The target is small ribosomal subunit protein eS24 from Methanothrix thermoacetophila.

Target sequence: MDIEIVSERENPLLKRREIVLKVIHGEGPTPTRKSVVERLAAIKDSKPGLVVVRKMNSLFGRRESIAHARIYESEERMRQVENPHIVKRNVFTEQKEAS

Starting binder: SAYMVVAAQFEEFIPRAKGLSDDLIEPAIERGNNVGMRLIKQGEEDPEKVRRIFDRIFEEFAAQQ

Folding the sequences together gives this model.
């Protein structure tokens, strides 16, 4: 799987980057949110725990998807302004889900 | 600067919005952010005016719960 950044902007009030990216599936199965979070975090030199993929929709007739992601400056800000259900679905920590 | 004025008031708005019903928190913060970014772009530097605008946003969402 490869990703291309389609657009990226800073949101200074919410202290996050707002990124639209294209996920190029390749030969394998449709990529998971977890794999996209980890790959984007690596590319942006950020922690996966600060990356949230809000939605990922496949493009009709193509082996590609459009994903809408957010990268927060801190975990505190993410917990303040992000939907808890989305945080829970996109955070990939061992037993740290409770903290 | 407009950023400094709006950011200070937005920081106070966030915890008020967090006190809304669960389904209203995210929409309220999003509305506050959209309005706040517009005020910054317009160069608004009157803290009392900015505060009143965020107060109105909070009150509109509070009325829905």
């Amino acid at each position: 799987m490869d990703i291309e950044i389609v657009s990226e902007r800073e949101n200074p009030l919410l202290k996050r980057r707002e990124i639209v990216l294209k996920v190029i599936h390749g030969e394998g199965p449709t990529p998971t949110r977890k794999s996209v979070v980890e790959r984007l975090a690596a590319i942006k030199d950020s922690k996966p725990g600060l990356v949230v993929v809000r939605k990922m929709n496949s493009l009709f007739g193509r082996r590609e998807s459009i994903a809408h992601a957010r990268i927060y400056e801190s975990e505190e800000r993410m917990r303040q302004v992000e939907n808890p259900h989305i945080v829970k679905r996109n955070v990939f920590t061992e037993q740290k889900e409770a903290s | 600067s407009a950023y400094m004025v709006v950011a200070a008031q937005f920081e106070e708005f966030i915890p008020r919005a967090k006190g809304l019903s669960d389904d209203l928190i995210e929409p309220a913060i999003e509305r506050g952010n959209n309005v706040g970014m517009r005020l910054i772009k317009q160069g608004e530097e009157d803290p009392e005016k900015v505060r009143r605008i965020f107060d109105r946003i909070f009150e509109e969402f509070a009325a829905q719960q």

All structures and binding effects described here are computed predictions rather than measurements.

## Step 1: I29S

I29, on the binder's second helix, rests against target L14 and V81. What happens when a small, polar serine replaces it?

The predicted effect is neutral, and the starting design remains the template on which mutations are tried. S29 keeps only the V81 contact, while binder I25 now meets target V81 and P84, which may offset the loss.

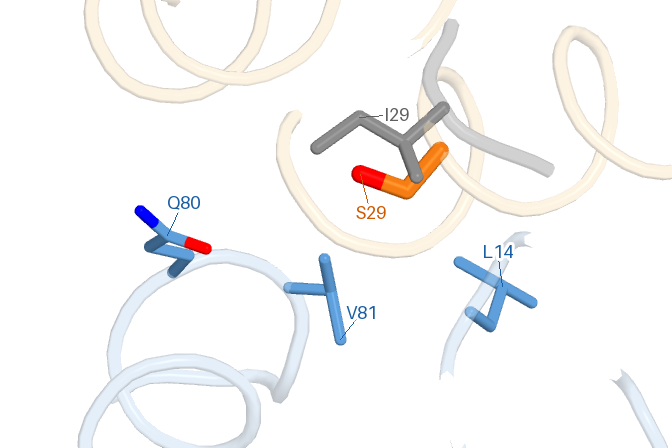
I29S near target L14, Q80 and V81, with the old side chain in gray, the new one in orange and target residues in blue. In every panel, a dashed line is a polar contact in that particular model; some don't hold up in repeat predictions, and the text doesn't count them.

## Step 2: Y3W, M37L and I40F

Binder Y3 touches target P12, I40 touches target L13, and M37 touches both. How does a different set of hydrophobic side chains fare?

Together they have a negative predicted effect and are dropped. W3 reaches P12 and L13, but L37 holds only L13 and F40 makes no lasting contact. The new shapes may fit less well, though no single mutation can be blamed.

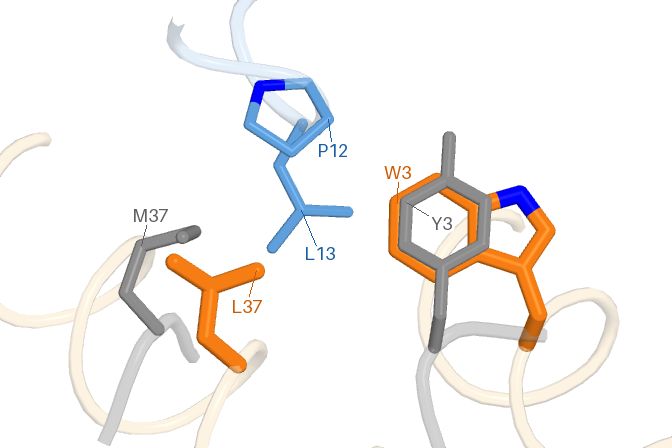
Y3W and M37L beside target P12 and L13.

## Step 3: F10W

F10, on the binder's first helix, lies against target L13 and L14. What does the larger ring system of tryptophan do here?

The predicted effect is strongly negative, so F10 stays. The binder can no longer be placed reliably on the target. Tryptophan is probably too bulky for the space beside the two leucines.

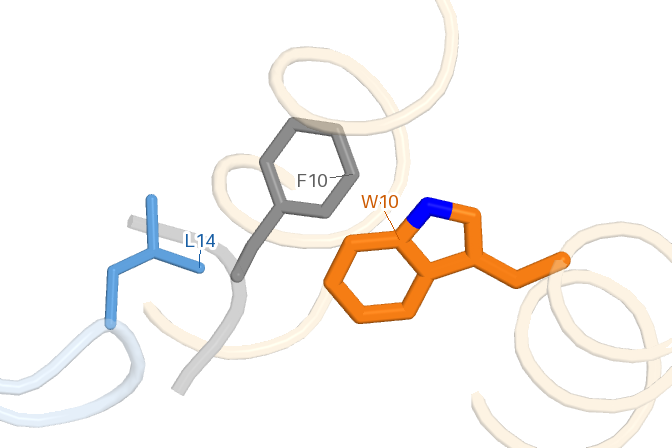
F10W with target L14, the old binder overlaid on the new pose.

## Step 4: N33D

On helix 2, binder N33 hydrogen-bonds to target N11 and touches L14. Can aspartate, similar in shape but charged, stand in?

It is rejected, with a strongly negative predicted effect. No dependable binding arrangement emerges. A likely reason is the cost of partly burying a charge against a leucine, along with losing the amide's hydrogen-bond donor.

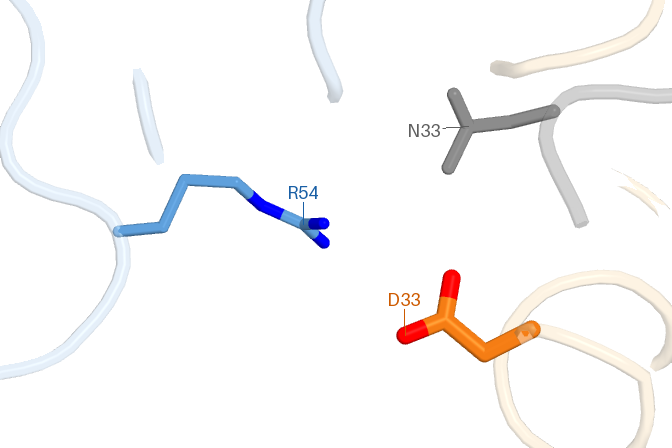
N33D with target R54, the old binder overlaid on the new pose.

## Step 5: E26D

Binder E26, also on helix 2, forms a salt bridge with target R54 but sits near the like charge of target E82. What comes of shortening it by one carbon?

The predicted effect is positive, and E26D enters the template. D26 keeps both the bridge and the acidic neighbor, so the contacts do not explain the gain. Perhaps the shorter side chain gives up less freedom in pairing with R54.

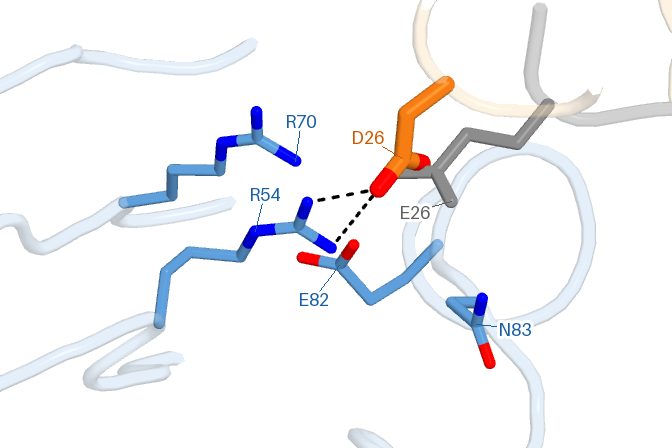
E26D among target R54, R70, E82 and N83.

## Step 6: E11W, K18V and D26Q

On helix 1, binder E11 pairs with target R77, and K18 hydrogen-bonds to the target backbone at R79 and E82. Binder D26 pairs with target R54. What if all three lose their charge?

The result is a large negative predicted effect, and the template stands. Both salt bridges vanish, and V18 only grazes target Q80. W11 spreads over target L14, R77, Q80 and V81 and bonds to the L13 backbone, while Q26 bonds to the V81 backbone. These contacts apparently cannot replace the charged ones, although the mutations' separate shares are unknown.

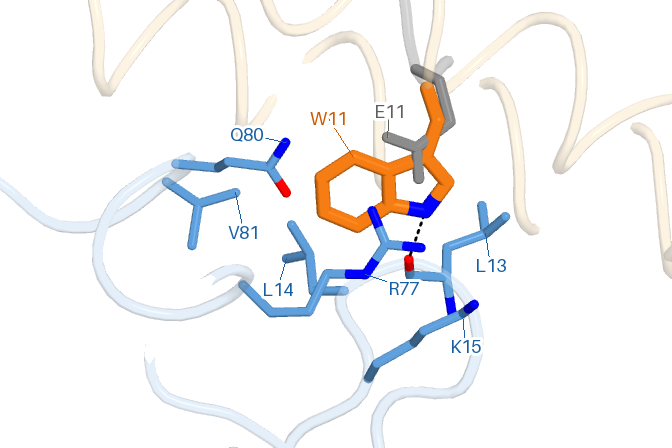
E11W with target L13, L14, K15, R77, Q80 and V81.

## Step 7: E60R

E60, on the binder's third helix, has no stable contact with the target. Does reversing its charge matter?

The predicted effect is strongly negative, so E60 is retained. The binder's placement becomes uncertain, which no direct contact of E60 explains. An indirect influence on the binder's fold or charge balance is possible.

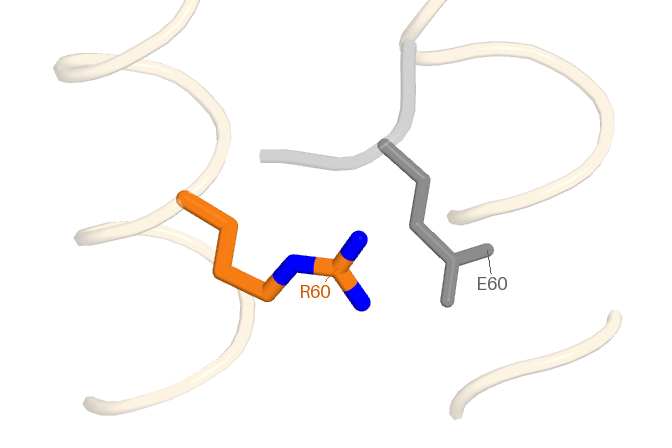
E60R, with the old binder overlaid on the new pose and no target residue near enough to draw.

## Step 8: M37Q

Binder M37, on helix 2, covers target P12 and L13. How does glutamine, about as long but polar, compare?

Its predicted effect is negative, and methionine stays. Q37 merely brushes target R9, N11 and L13, and binder I29 loses target L14. An amide is probably a poor cover for this nonpolar patch.

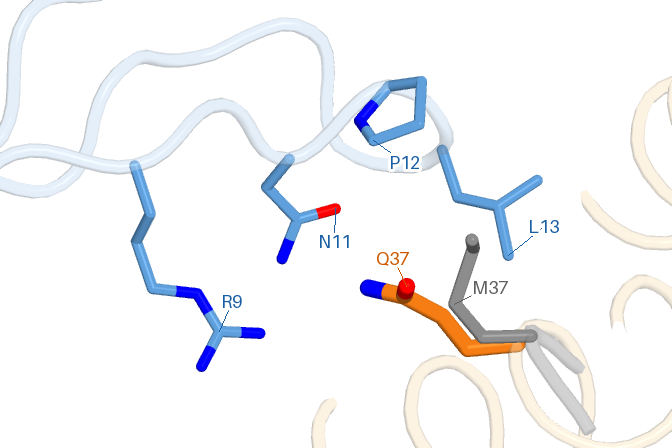
M37Q near target R9, N11, P12 and L13.

## Step 9: G36A, R38K and K41E

On the binder's second helix, G36 lightly touches target L13, while R38 and K41 have no regular target partner. What follows from changing all three?

The combination has a positive predicted effect and is carried forward. The mutated positions engage the target no more than before. Elsewhere, binder D26 adds a salt bridge to target R70, the backbone of binder D22 bonds to target N83, and binder Y3 meets target L13, though M37 loses target P12. Alanine may steady the helix, and the added negative charge may suit an arginine-rich site, but neither idea is tested alone.

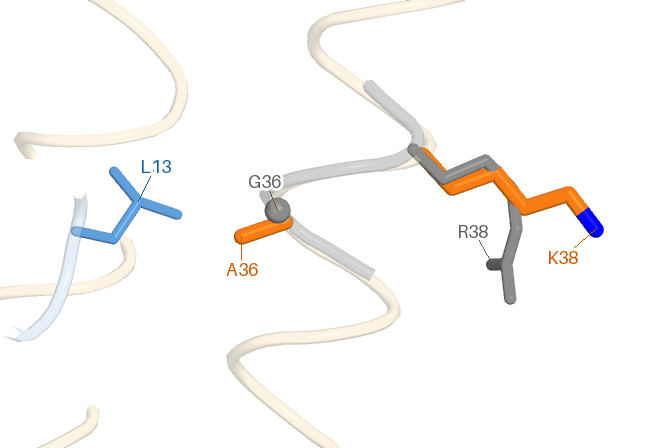
G36A and R38K with target L13.

## Step 10: F10Y

Binder F10 still sits against target L13 and L14. What does adding a hydroxyl to its ring do?

The predicted effect is negative, so the template keeps phenylalanine. Y10 touches both leucines, but binder D22 loses its backbone bond to target N83, and binder N33 trades contact with target L14 for a bond to N11. Taken with F10W, this suggests a snug site with little tolerance for extra bulk or polarity.

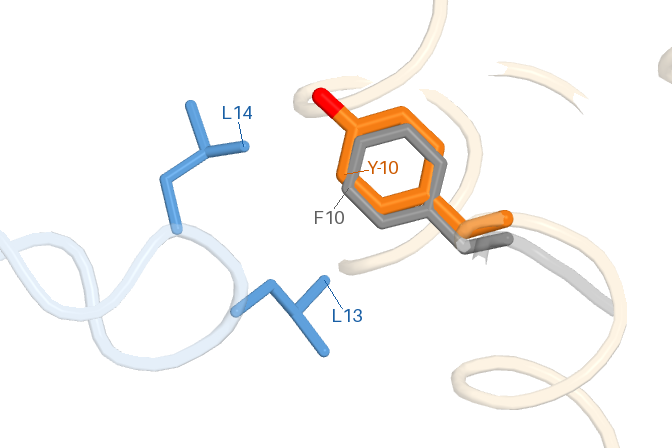
F10Y against target L13 and L14.

## Step 11: E60R

Binder E60 remains without a target partner. What does arginine do there now that the template carries G36A, R38K and K41E?

This time the predicted effect is neutral, and the mutation is not adopted. R60 makes no lasting target contact either. The contrast with step 7 suggests that the outcome depends on the rest of the binder, whose newer version may be more tolerant.

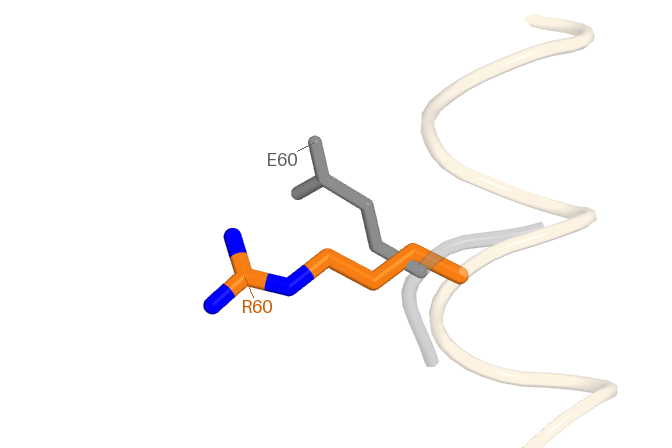
E60R, with no target residue close enough to show.

## Step 12: E11D

Binder E11 forms a salt bridge with target R77. How does the shorter acid fare at this position?

Shortening has a negative predicted effect, and E11 remains. D11 still pairs with R77, but binder D22 loses its backbone bond to target N83, D26 its bridge to target R70, and N33 its contact with target L14. Holding R77 with a shorter side chain may pull the binder out of position.

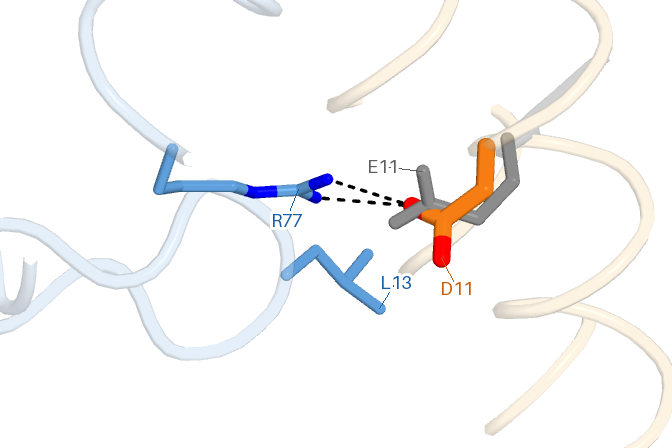
E11D with target L13 and R77.

## Step 13: M37Y

Binder M37 now leans on target L13 alone. What changes with a tyrosine there?

The predicted effect is roughly neutral, leaving the template as it is. Y37 keeps the L13 contact and hydrogen-bonds to target N11 and the L13 backbone. Losses elsewhere may cancel these gains: binder I40 leaves L13, D26 leaves target R70, and D22 loses its backbone bond to target N83.

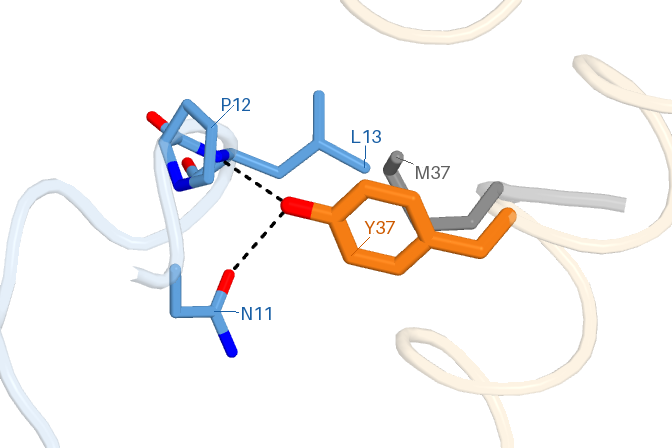
M37Y beside target N11, P12 and L13.

## Step 14: K18R

Binder K18 hydrogen-bonds to the target backbone at R79, Q80 and E82 and lies along Q80, V81 and P84. Can arginine do the same job?

The swap is negative in its predicted effect and is discarded. R18 has all the same partners, so the contacts leave the result unexplained. Lysine's compact tip may fit the cluster of backbone carbonyls better than arginine's broad, flat one.

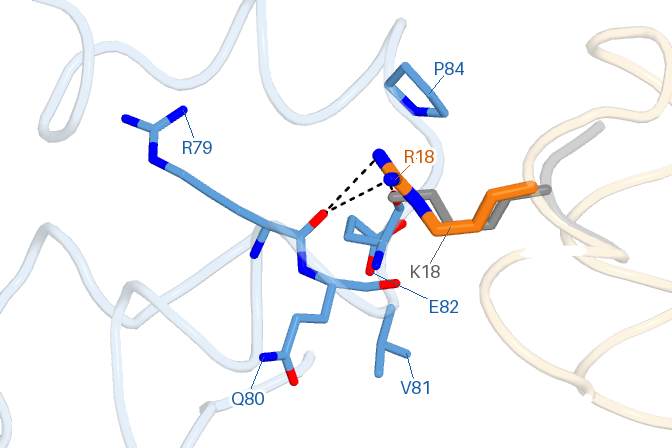
K18R with target R79, Q80, V81, E82 and P84.

## Step 15: E30N

Binder E30, on helix 2, makes no consistent target contact. What does a shorter, uncharged asparagine bring?

The predicted effect is positive, and E30N joins the template. N30 hydrogen-bonds to target R16 while the other contacts hold, making this added bond the likely source of the gain.

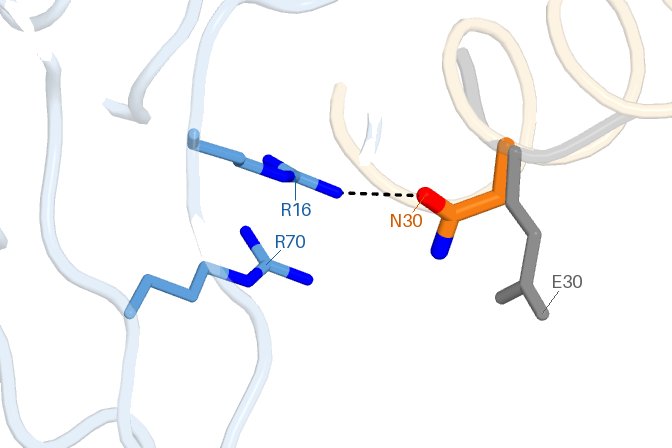
E30N near target R16 and R70.

## Step 16: L24I, N33E and M37Y

Along the binder's second helix, L24 has no settled target contact, N33 touches target L14, and M37 touches target L13. How do these three mutations act together?

Their predicted effect is strongly negative, and none is kept. I24 stays out of contact, and Y37 again bonds to target N11 and the L13 backbone. E33 keeps L14, bonds to N11 and pairs with target R9, but lies near the like charge of target E18. Binder K18 loses part of its hold, and D22 loses its backbone bond to target N83. Since M37Y alone is neutral on an earlier template and N33D is strongly negative, the acid at position 33 is the leading suspect, though it is not isolated here.

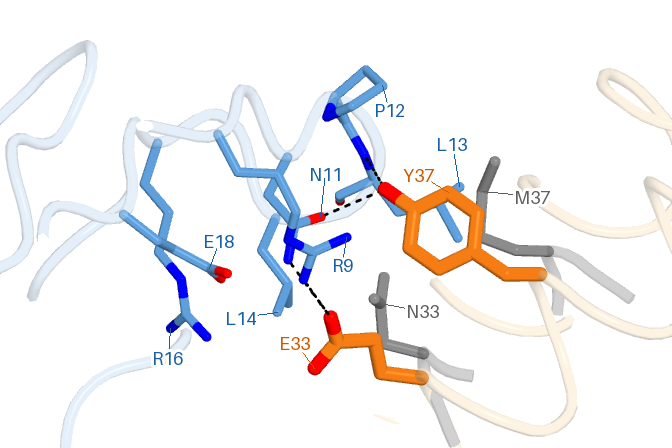
N33E and M37Y among target R9, N11, P12, L13, L14, R16 and E18.

## What the target wants from a binder

The best design carries E26D, E30N, G36A, R38K and K41E. Relative to the start, the predicted effect is strongly positive, and the interface is modelled with confidence.

Final binder: SAYMVVAAQFEEFIPRAKGLSDDLIDPAINRGNNVAMKLIEQGEEDPEKVRRIFDRIFEEFAAQQ

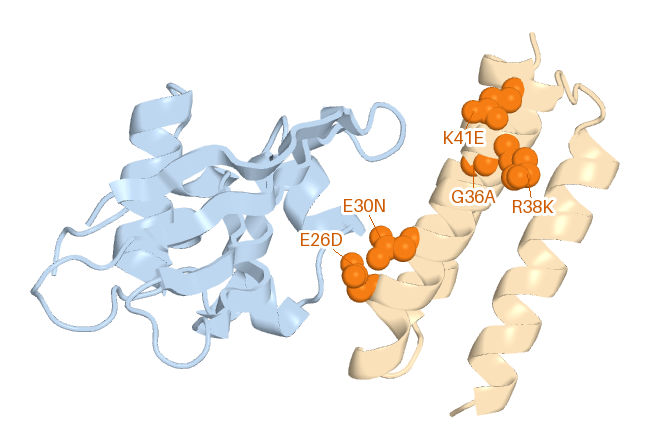
The whole final complex, with the target in pale blue, the binder in pale orange and the side chains that differ from the start as orange spheres.

The predictions favor a largely nonpolar cover for target L13 and L14, supplied by binder Y3, F10, I29, N33, M37 and I40. Phenylalanine is preferred at position 10 and uncharged asparagine at 33. Position 37 accepts methionine or tyrosine, and position 29 tolerates serine.

Around this patch, they favor polar side chains of particular lengths: glutamate at binder position 11 for target R77, aspartate at 26 for target R54 and R70, asparagine at 30 for target R16, and lysine at 18 for the target backbone at R79, Q80 and E82. Binder D22 adds hydrogen bonds to target N83 and H85, while binder A36, K38 and E41 are favored as a group.

The predictions argue against larger rings at binder position 10, an acid at 33, glutamine at 37, and removing the charges at 11, 18 and 26 together. Even the conservative mutations E11D and K18R are predicted to weaken binding, although each keeps its own target partners.